User: The target is an SCP domain-containing protein from Streptomyces.

Target sequence: MWKKLVLPAAVLALTAPAVPATARPPLPDTTDGGFLREAVAAANRHRAQHGVRPLALDPALTAYARKRAQELSRGAPGRLSTEGADQRLGEDLFWSSAGGERAPAAGAAQAVETWYAEARSYDWRKPGFSAATGDFTQLVWKASDRLGAARVSGTAGGRTETYVVFAFAPPGNVDGAFRENVLPRR

Starting minibinder: MILRVEIPDTDEEKDIEVAPDDENLNVIIKTLPDGSKRYSALFRYELDNGEVVYVYAEITEEQFKELMA

Here is the predicted structure of the unmutated complex.
């Protein structure tokens, strides 16, 4: 007769996940067709400027991005953690806050322009990764050909906060591959 | 508050006046791998020809706190 060893309840309680001090319910999912069309158009405008082919919207990557955006929004406002990211995918992450009585959620173009602003810091004589330019280099990464995108947002206290996640496949920012994948503007 | 913003696709910069309740202003945090934070502002700016562009400035933590107030 097989006997199962049952762990004490206190041991299971000790292994229960710690609730982060700032954990909150996820923000509402505000990903829609307009947001997705804007995401593709904005990313592909910059990719065309760099002479690389357009990204194609991928429903599976979009489903991934939606779960990521919801999970990120459970943390402290503005916290953008790579913890829990799928290492087989590239990601660009965005958070913003806008004030005003009727501030809209940030759009996909606002996230893309924020990431692309990093291009000014890219050292074209030393192709490579840096934390200051990683969103730009992923955005224009030649080998990436699929995109998923998502937005969660909510309004409280007269401010609207927005999370945007882009997911890319194949992943960019591969060590040793920057010269052939991050091309200068035409 | 006065921010010095960069005009996209040019070498030009411009001073803009912004307030915390300006709906065209988004304040942004990027957390780096070492846990440090970078603060920026993205402003929706309408050009004289009716085009809408987004202009960007890096800001200090103190400026960020003022704009969040």

Reply: All structures and binding effects discussed here are computed predictions, not laboratory measurements.

User: What happens with asparagine in place of the binder's Asp9 and alanine in place of Ile28?

Reply: Predicted affinity falls sharply. Neutral asparagine loses Asp9's salt bridge to target Arg185. On the binder's third strand, Ile28 rests against target Phe94, Ser96 and Thr114, whereas the smaller alanine reaches only Ser96. Either loss could matter. The starting sequence remains the working design.

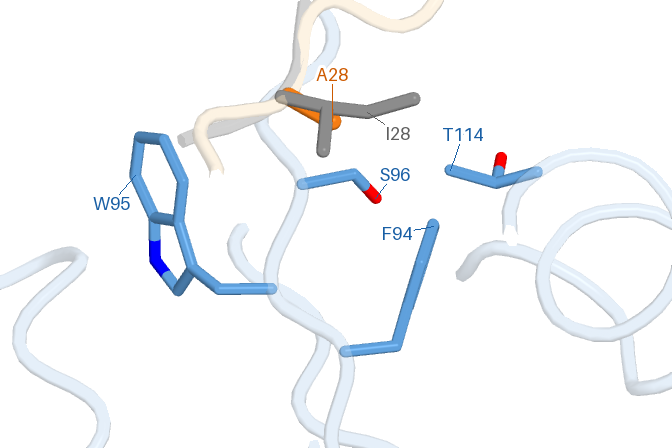
Alanine in place of Ile28 near target Phe94, Trp95, Ser96 and Thr114, with the old side chain gray, the new orange and target residues blue. Each close-up shows one of several predicted models, with close polar atoms joined by dashes; only those that persist from model to model count as bonds in the text.

User: And tyrosine in place of both Thr10 and Val27?

Reply: This design is far less likely to bind, by the model. Loop residue Thr10 has no stable contact, while Val27 lies against target Ser97 and pairs with its backbone. A bulky ring might disrupt that pairing, but the variant cannot be placed reliably.

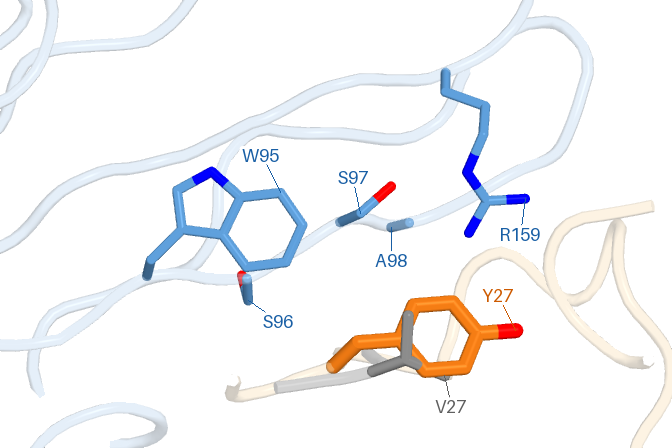
Tyrosine in place of Val27, overlaid on the earlier pose, near target Trp95, Ser97 and Arg159.

User: What about glutamate in place of Asp22?

Reply: It is predicted to be very harmful. Asp22, in a loop, only grazes target Gly99, and the variant has no dependable bound structure. The contacts do not explain such a loss.

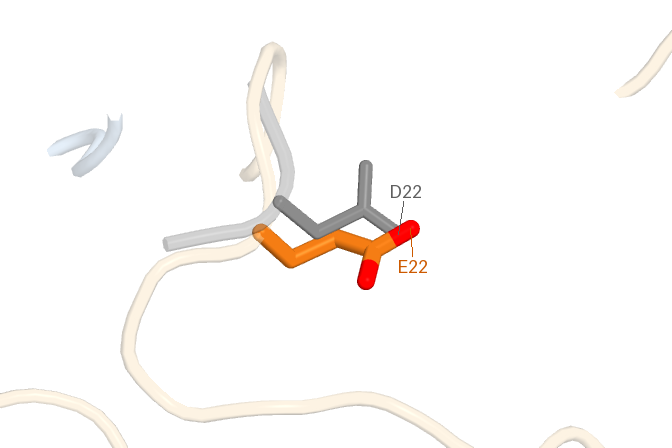
Glutamate in place of Asp22, overlaid on the earlier pose.

User: How about glutamine in place of Ile29 and glutamate in place of Thr31?

Reply: Predicted affinity rises, and this becomes the working design. Both sit on the third strand. Glutamine preserves isoleucine's contact with target Trp95, and its amide adds a hydrogen bond to the backbone of target Gly78. Thr31 skims Gly78, whereas Glu31 skims the target's oppositely charged Arg79. Either replacement could contribute.

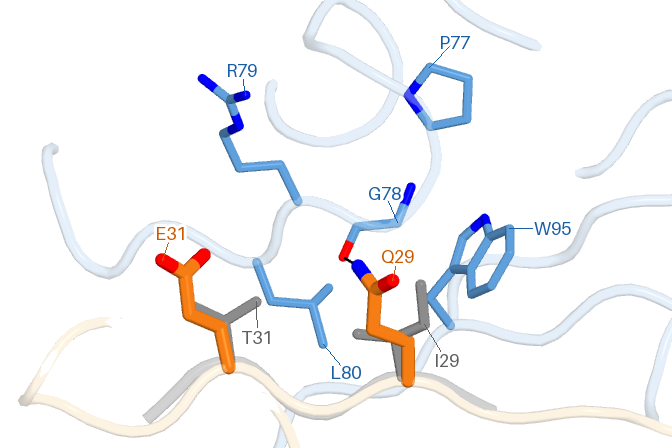
Glutamine in place of Ile29 and glutamate in place of Thr31, near target Gly78, Arg79 and Trp95.

User: What follows from isoleucine in place of Leu32 and threonine in place of Phe64?

Reply: The pair is predicted to weaken binding greatly. Leu32 only brushes target Ala131, while Phe64, on the binder's helix, leans on target Trp95. Losing that aromatic contact is a plausible cause, though no reliable structure emerges.

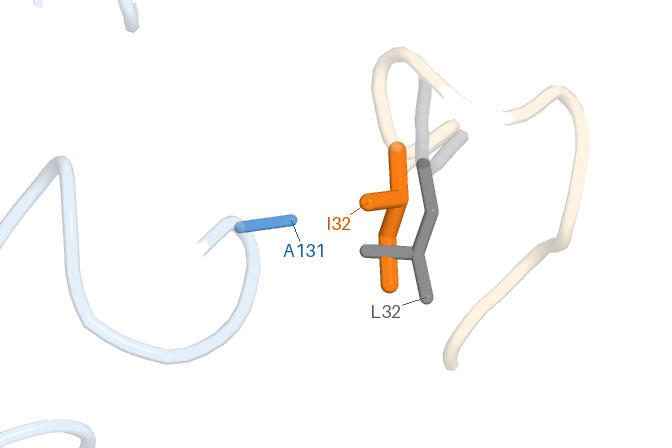
Isoleucine in place of Leu32, beside target Ala131.

User: And serine in place of Glu6, with asparagine in place of Gln29?

Reply: Predicted affinity drops far below the working design's. On the first strand, serine gives up Glu6's salt bridge to target Arg120. Asparagine still meets target Trp95 but loses the hydrogen bond to Gly78, probably because it is shorter than glutamine.

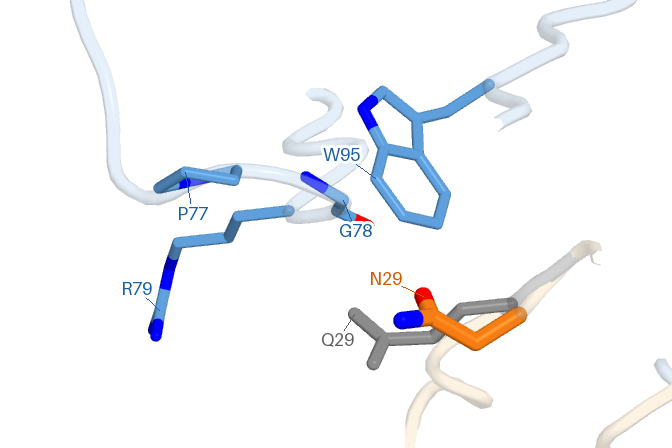
Asparagine in place of Gln29, near target Gly78 and Trp95.

User: What about methionine in place of Ile28 and isoleucine in place of Phe64?

Reply: By the model, binding becomes much less likely. Methionine retains the contacts with target Phe94 and Thr114 and adds Ser96, but Ile64 loses touch with target Trp95. Suspicion again falls on the missing ring, although neither replacement is tested alone.

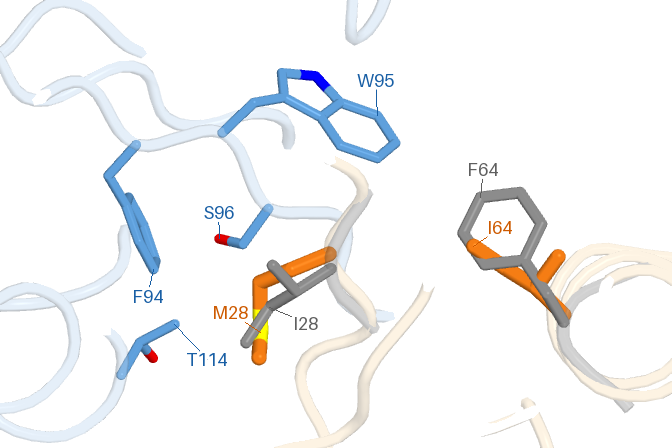
Methionine in place of Ile28 and isoleucine in place of Phe64, near target Phe94, Trp95, Ser96 and Thr114.

User: How does glutamate in place of Asp22 fare in the current working design?

Reply: Predicted affinity again falls steeply. Either residue only grazes target Gly99, but binder Pro20 loses its backbone hydrogen bond to target Arg159, and binder Glu23 leaves target Ala103. The longer side chain may reshape this loop.

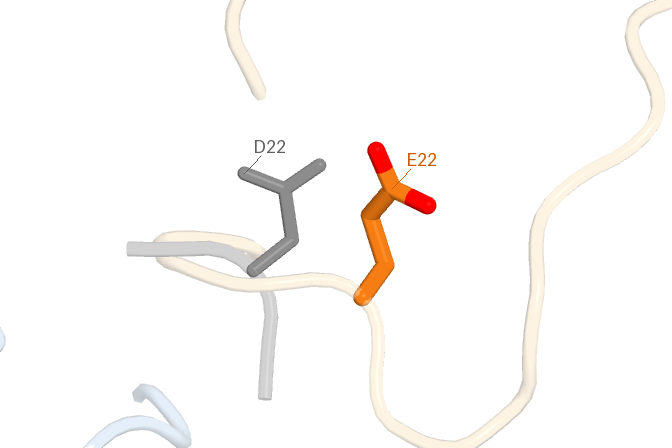
Glutamate in place of Asp22, with no target residue close enough to show.

User: And leucine in place of Lys30, with methionine in place of Tyr56?

Reply: Together they are predicted to be very harmful. Lys30, on the third strand, forms salt bridges with target Glu118 and Asp135 and a hydrogen bond to the backbone of Ala131. Tyr56, on the fifth, covers target Ala117. The variant's placement is uncertain, but leucine cannot supply lysine's charge.

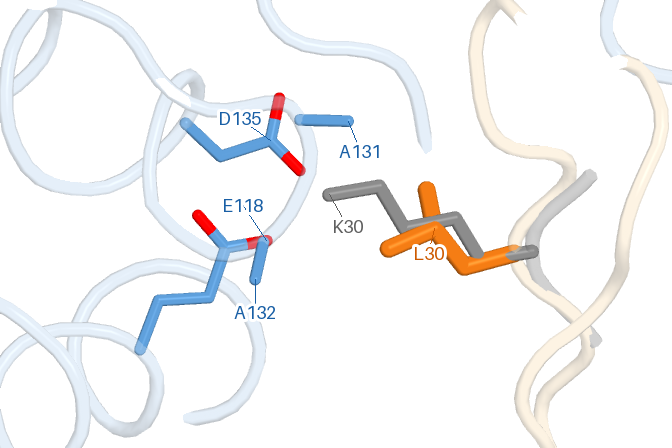
Leucine in place of Lys30, near target Glu118, Ala131 and Asp135.

User: What does isoleucine in place of Leu42 do?

Reply: It is predicted to strengthen binding, and it joins the working design. On the fourth strand, leucine contacts Gln110 of a target helix, while isoleucine also meets Glu113. Branching closer to the backbone may suit both the strand and this surface.

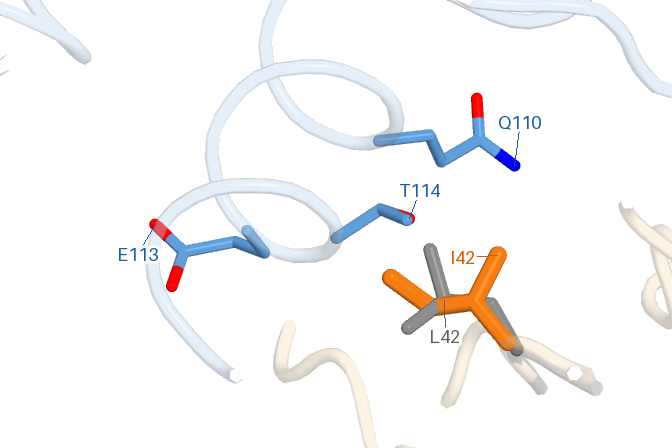
Isoleucine in place of Leu42, near target Gln110, Glu113 and Thr114.

User: And isoleucine in place of Lys30?

Reply: Predicted affinity falls sharply. Isoleucine makes only glancing contact with target Glu118, losing lysine's salt bridges and hydrogen bond. This lone replacement suggests that the target's acidic patch needs a positive partner.

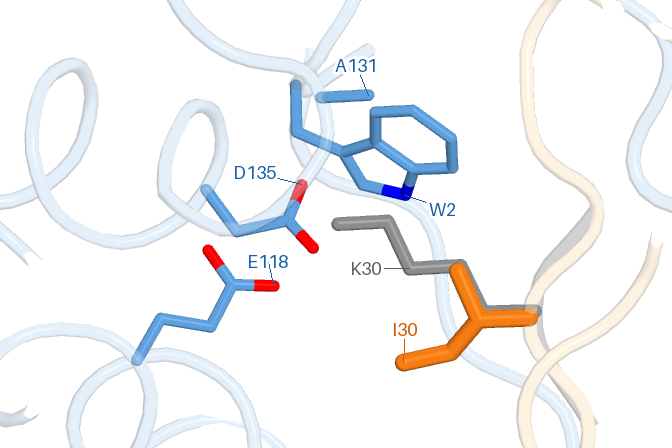
Isoleucine in place of Lys30, near target Glu118, Ala131 and Asp135.

User: How about tryptophan in place of Glu6 and threonine in place of Val27?

Reply: This design is less likely to bind, by the model. Tryptophan lies against target Ala117 and Arg120 without Glu6's salt bridge, though binder Glu13 now pairs with Arg120. Threonine keeps valine's backbone bond to target Ser97 but not its packing. Binder Asp9 and Pro20 also lose their links to target Arg185 and Arg159, so no single cause stands out.

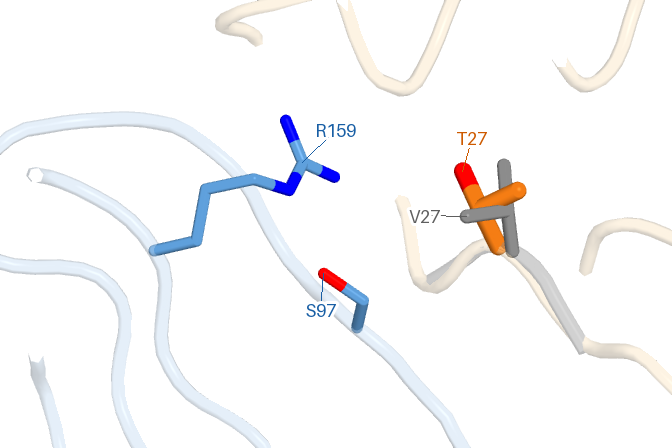
Threonine in place of Val27, near target Ser97 and Arg159.

User: What about aspartate in place of Ile7?

Reply: It is predicted to be harmless but brings no gain, so it is not kept. Ile7, in a loop, only brushes target Arg120, and aspartate makes no lasting contact, so there seems little to lose.

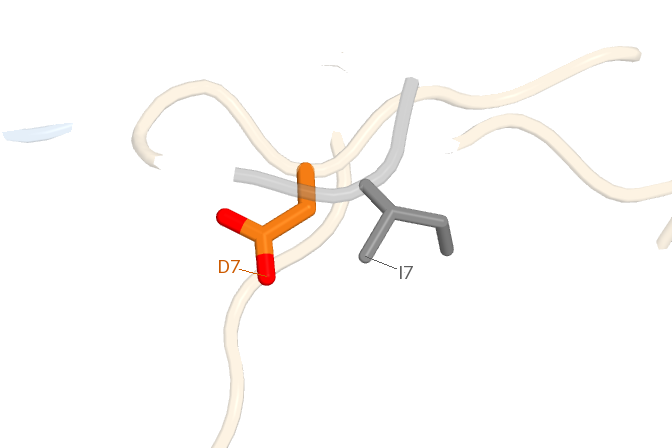
Aspartate in place of the binder's Ile7.

User: And valine in place of Pro20?

Reply: Predicted affinity is about unchanged, and proline stays. The loop's backbone bond to target Arg159 disappears, while binder Asp9 gains a hydrogen bond to target Gln49. The lost bond may be dispensable, or the new one may compensate.

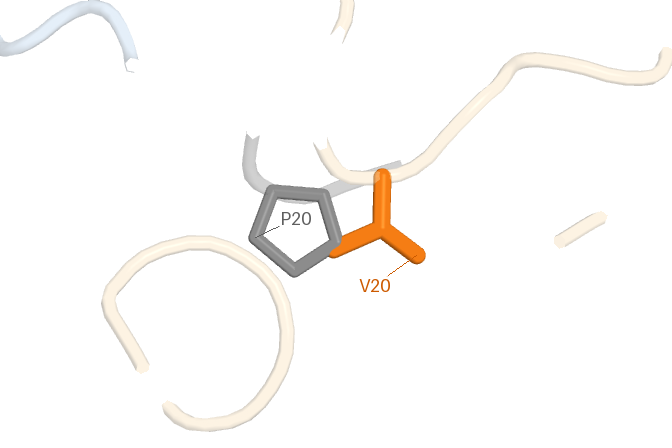
Valine in place of the binder's Pro20.

User: What happens with tryptophan in place of Leu32 and leucine in place of Tyr56?

Reply: The pair is predicted to weaken binding. Tryptophan extends the contact with target Ala131 to Ala132, and leucine keeps tyrosine's contacts with target Thr114 and Ala117. However, binder Lys30 loses its hydrogen bond to Ala131, and binder Ile42 leaves target Glu113. Those indirect losses may outweigh the added contact.

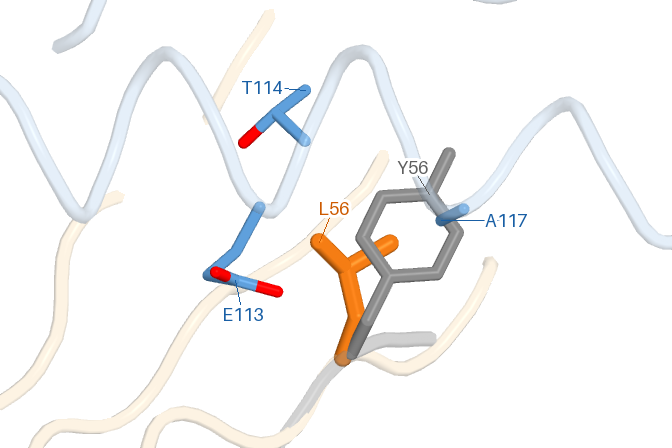
Leucine in place of Tyr56, near target Glu113, Thr114 and Ala117.

User: And glycine in place of Glu6, with isoleucine in place of Leu32?

Reply: Predicted affinity holds roughly steady, and neither is kept. Glycine loses the salt bridge to target Arg120, and isoleucine loosens the contact with target Ala131. Both contacts appear expendable, which points toward the Gln29 and Phe64 replacements as the causes when positions 6 and 32 change alongside them.

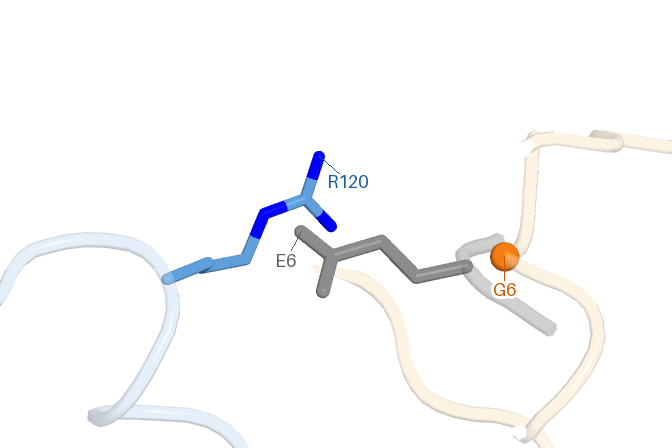
Glycine in place of Glu6, beside target Arg120.

User: What about serine in place of Asn26 and leucine in place of Glu31?

Reply: Binding is predicted to weaken greatly. On the third strand, Asn26 hydrogen-bonds to target Ser96, which the shorter serine only skims. Glu31 forms a salt bridge with target Arg79 in the working design, whereas leucine finds no stable partner. Either polar loss could be responsible.

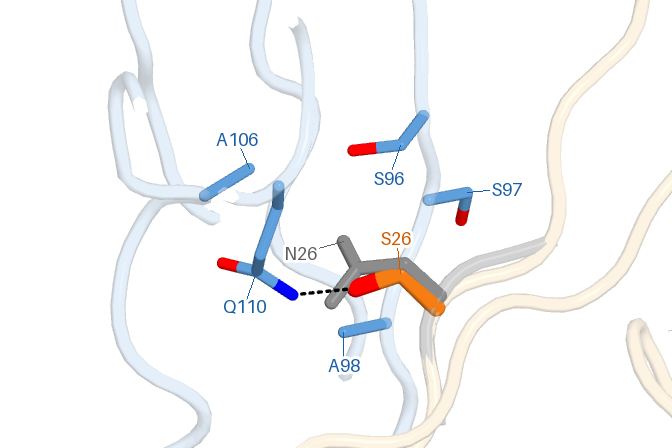
Serine in place of Asn26, near target Ser96, Ser97, Ala98 and Gln110.

User: Which design comes out best?

Reply: The one with glutamine in place of Ile29, glutamate in place of Thr31 and isoleucine in place of Leu42. Its predicted affinity is far above the starting design's, and its interface is modelled with confidence.

Final sequence: MILRVEIPDTDEEKDIEVAPDDENLNVIQKELPDGSKRYSAIFRYELDNGEVVYVYAEITEEQFKELMA

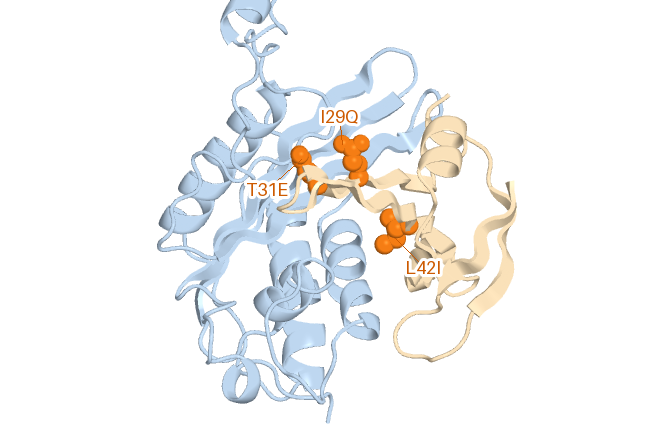
The final complex, with the target pale blue, the binder pale orange and the replaced side chains as orange spheres.

User: What does this target want from a binder?

Reply: The predictions favor a strand that pairs with the backbone of target Ser97, as binder Val27 does, and carries a positive side chain at position 30 for target Glu118 and Asp135. They also favor isoleucine at binder position 42, against target Gln110 and Glu113.

Paired replacements give less certain support to polar side chains with enough reach: binder Asn26, Gln29 and Glu31 for target Ser96, Gly78 and Arg79, respectively. The same holds for nonpolar packing, with branched Ile28 on target Phe94 and Thr114, aromatic Phe64 on target Trp95, and Tyr56 on target Thr114 and Ala117.

Binder positions 6, 7, 20 and 32 tolerate some change. The predictions argue against removing Lys30's charge or lengthening Asp22 to glutamate and, more tentatively, against a bulky ring at position 27 or smaller side chains at 26, 28, 29 and 64.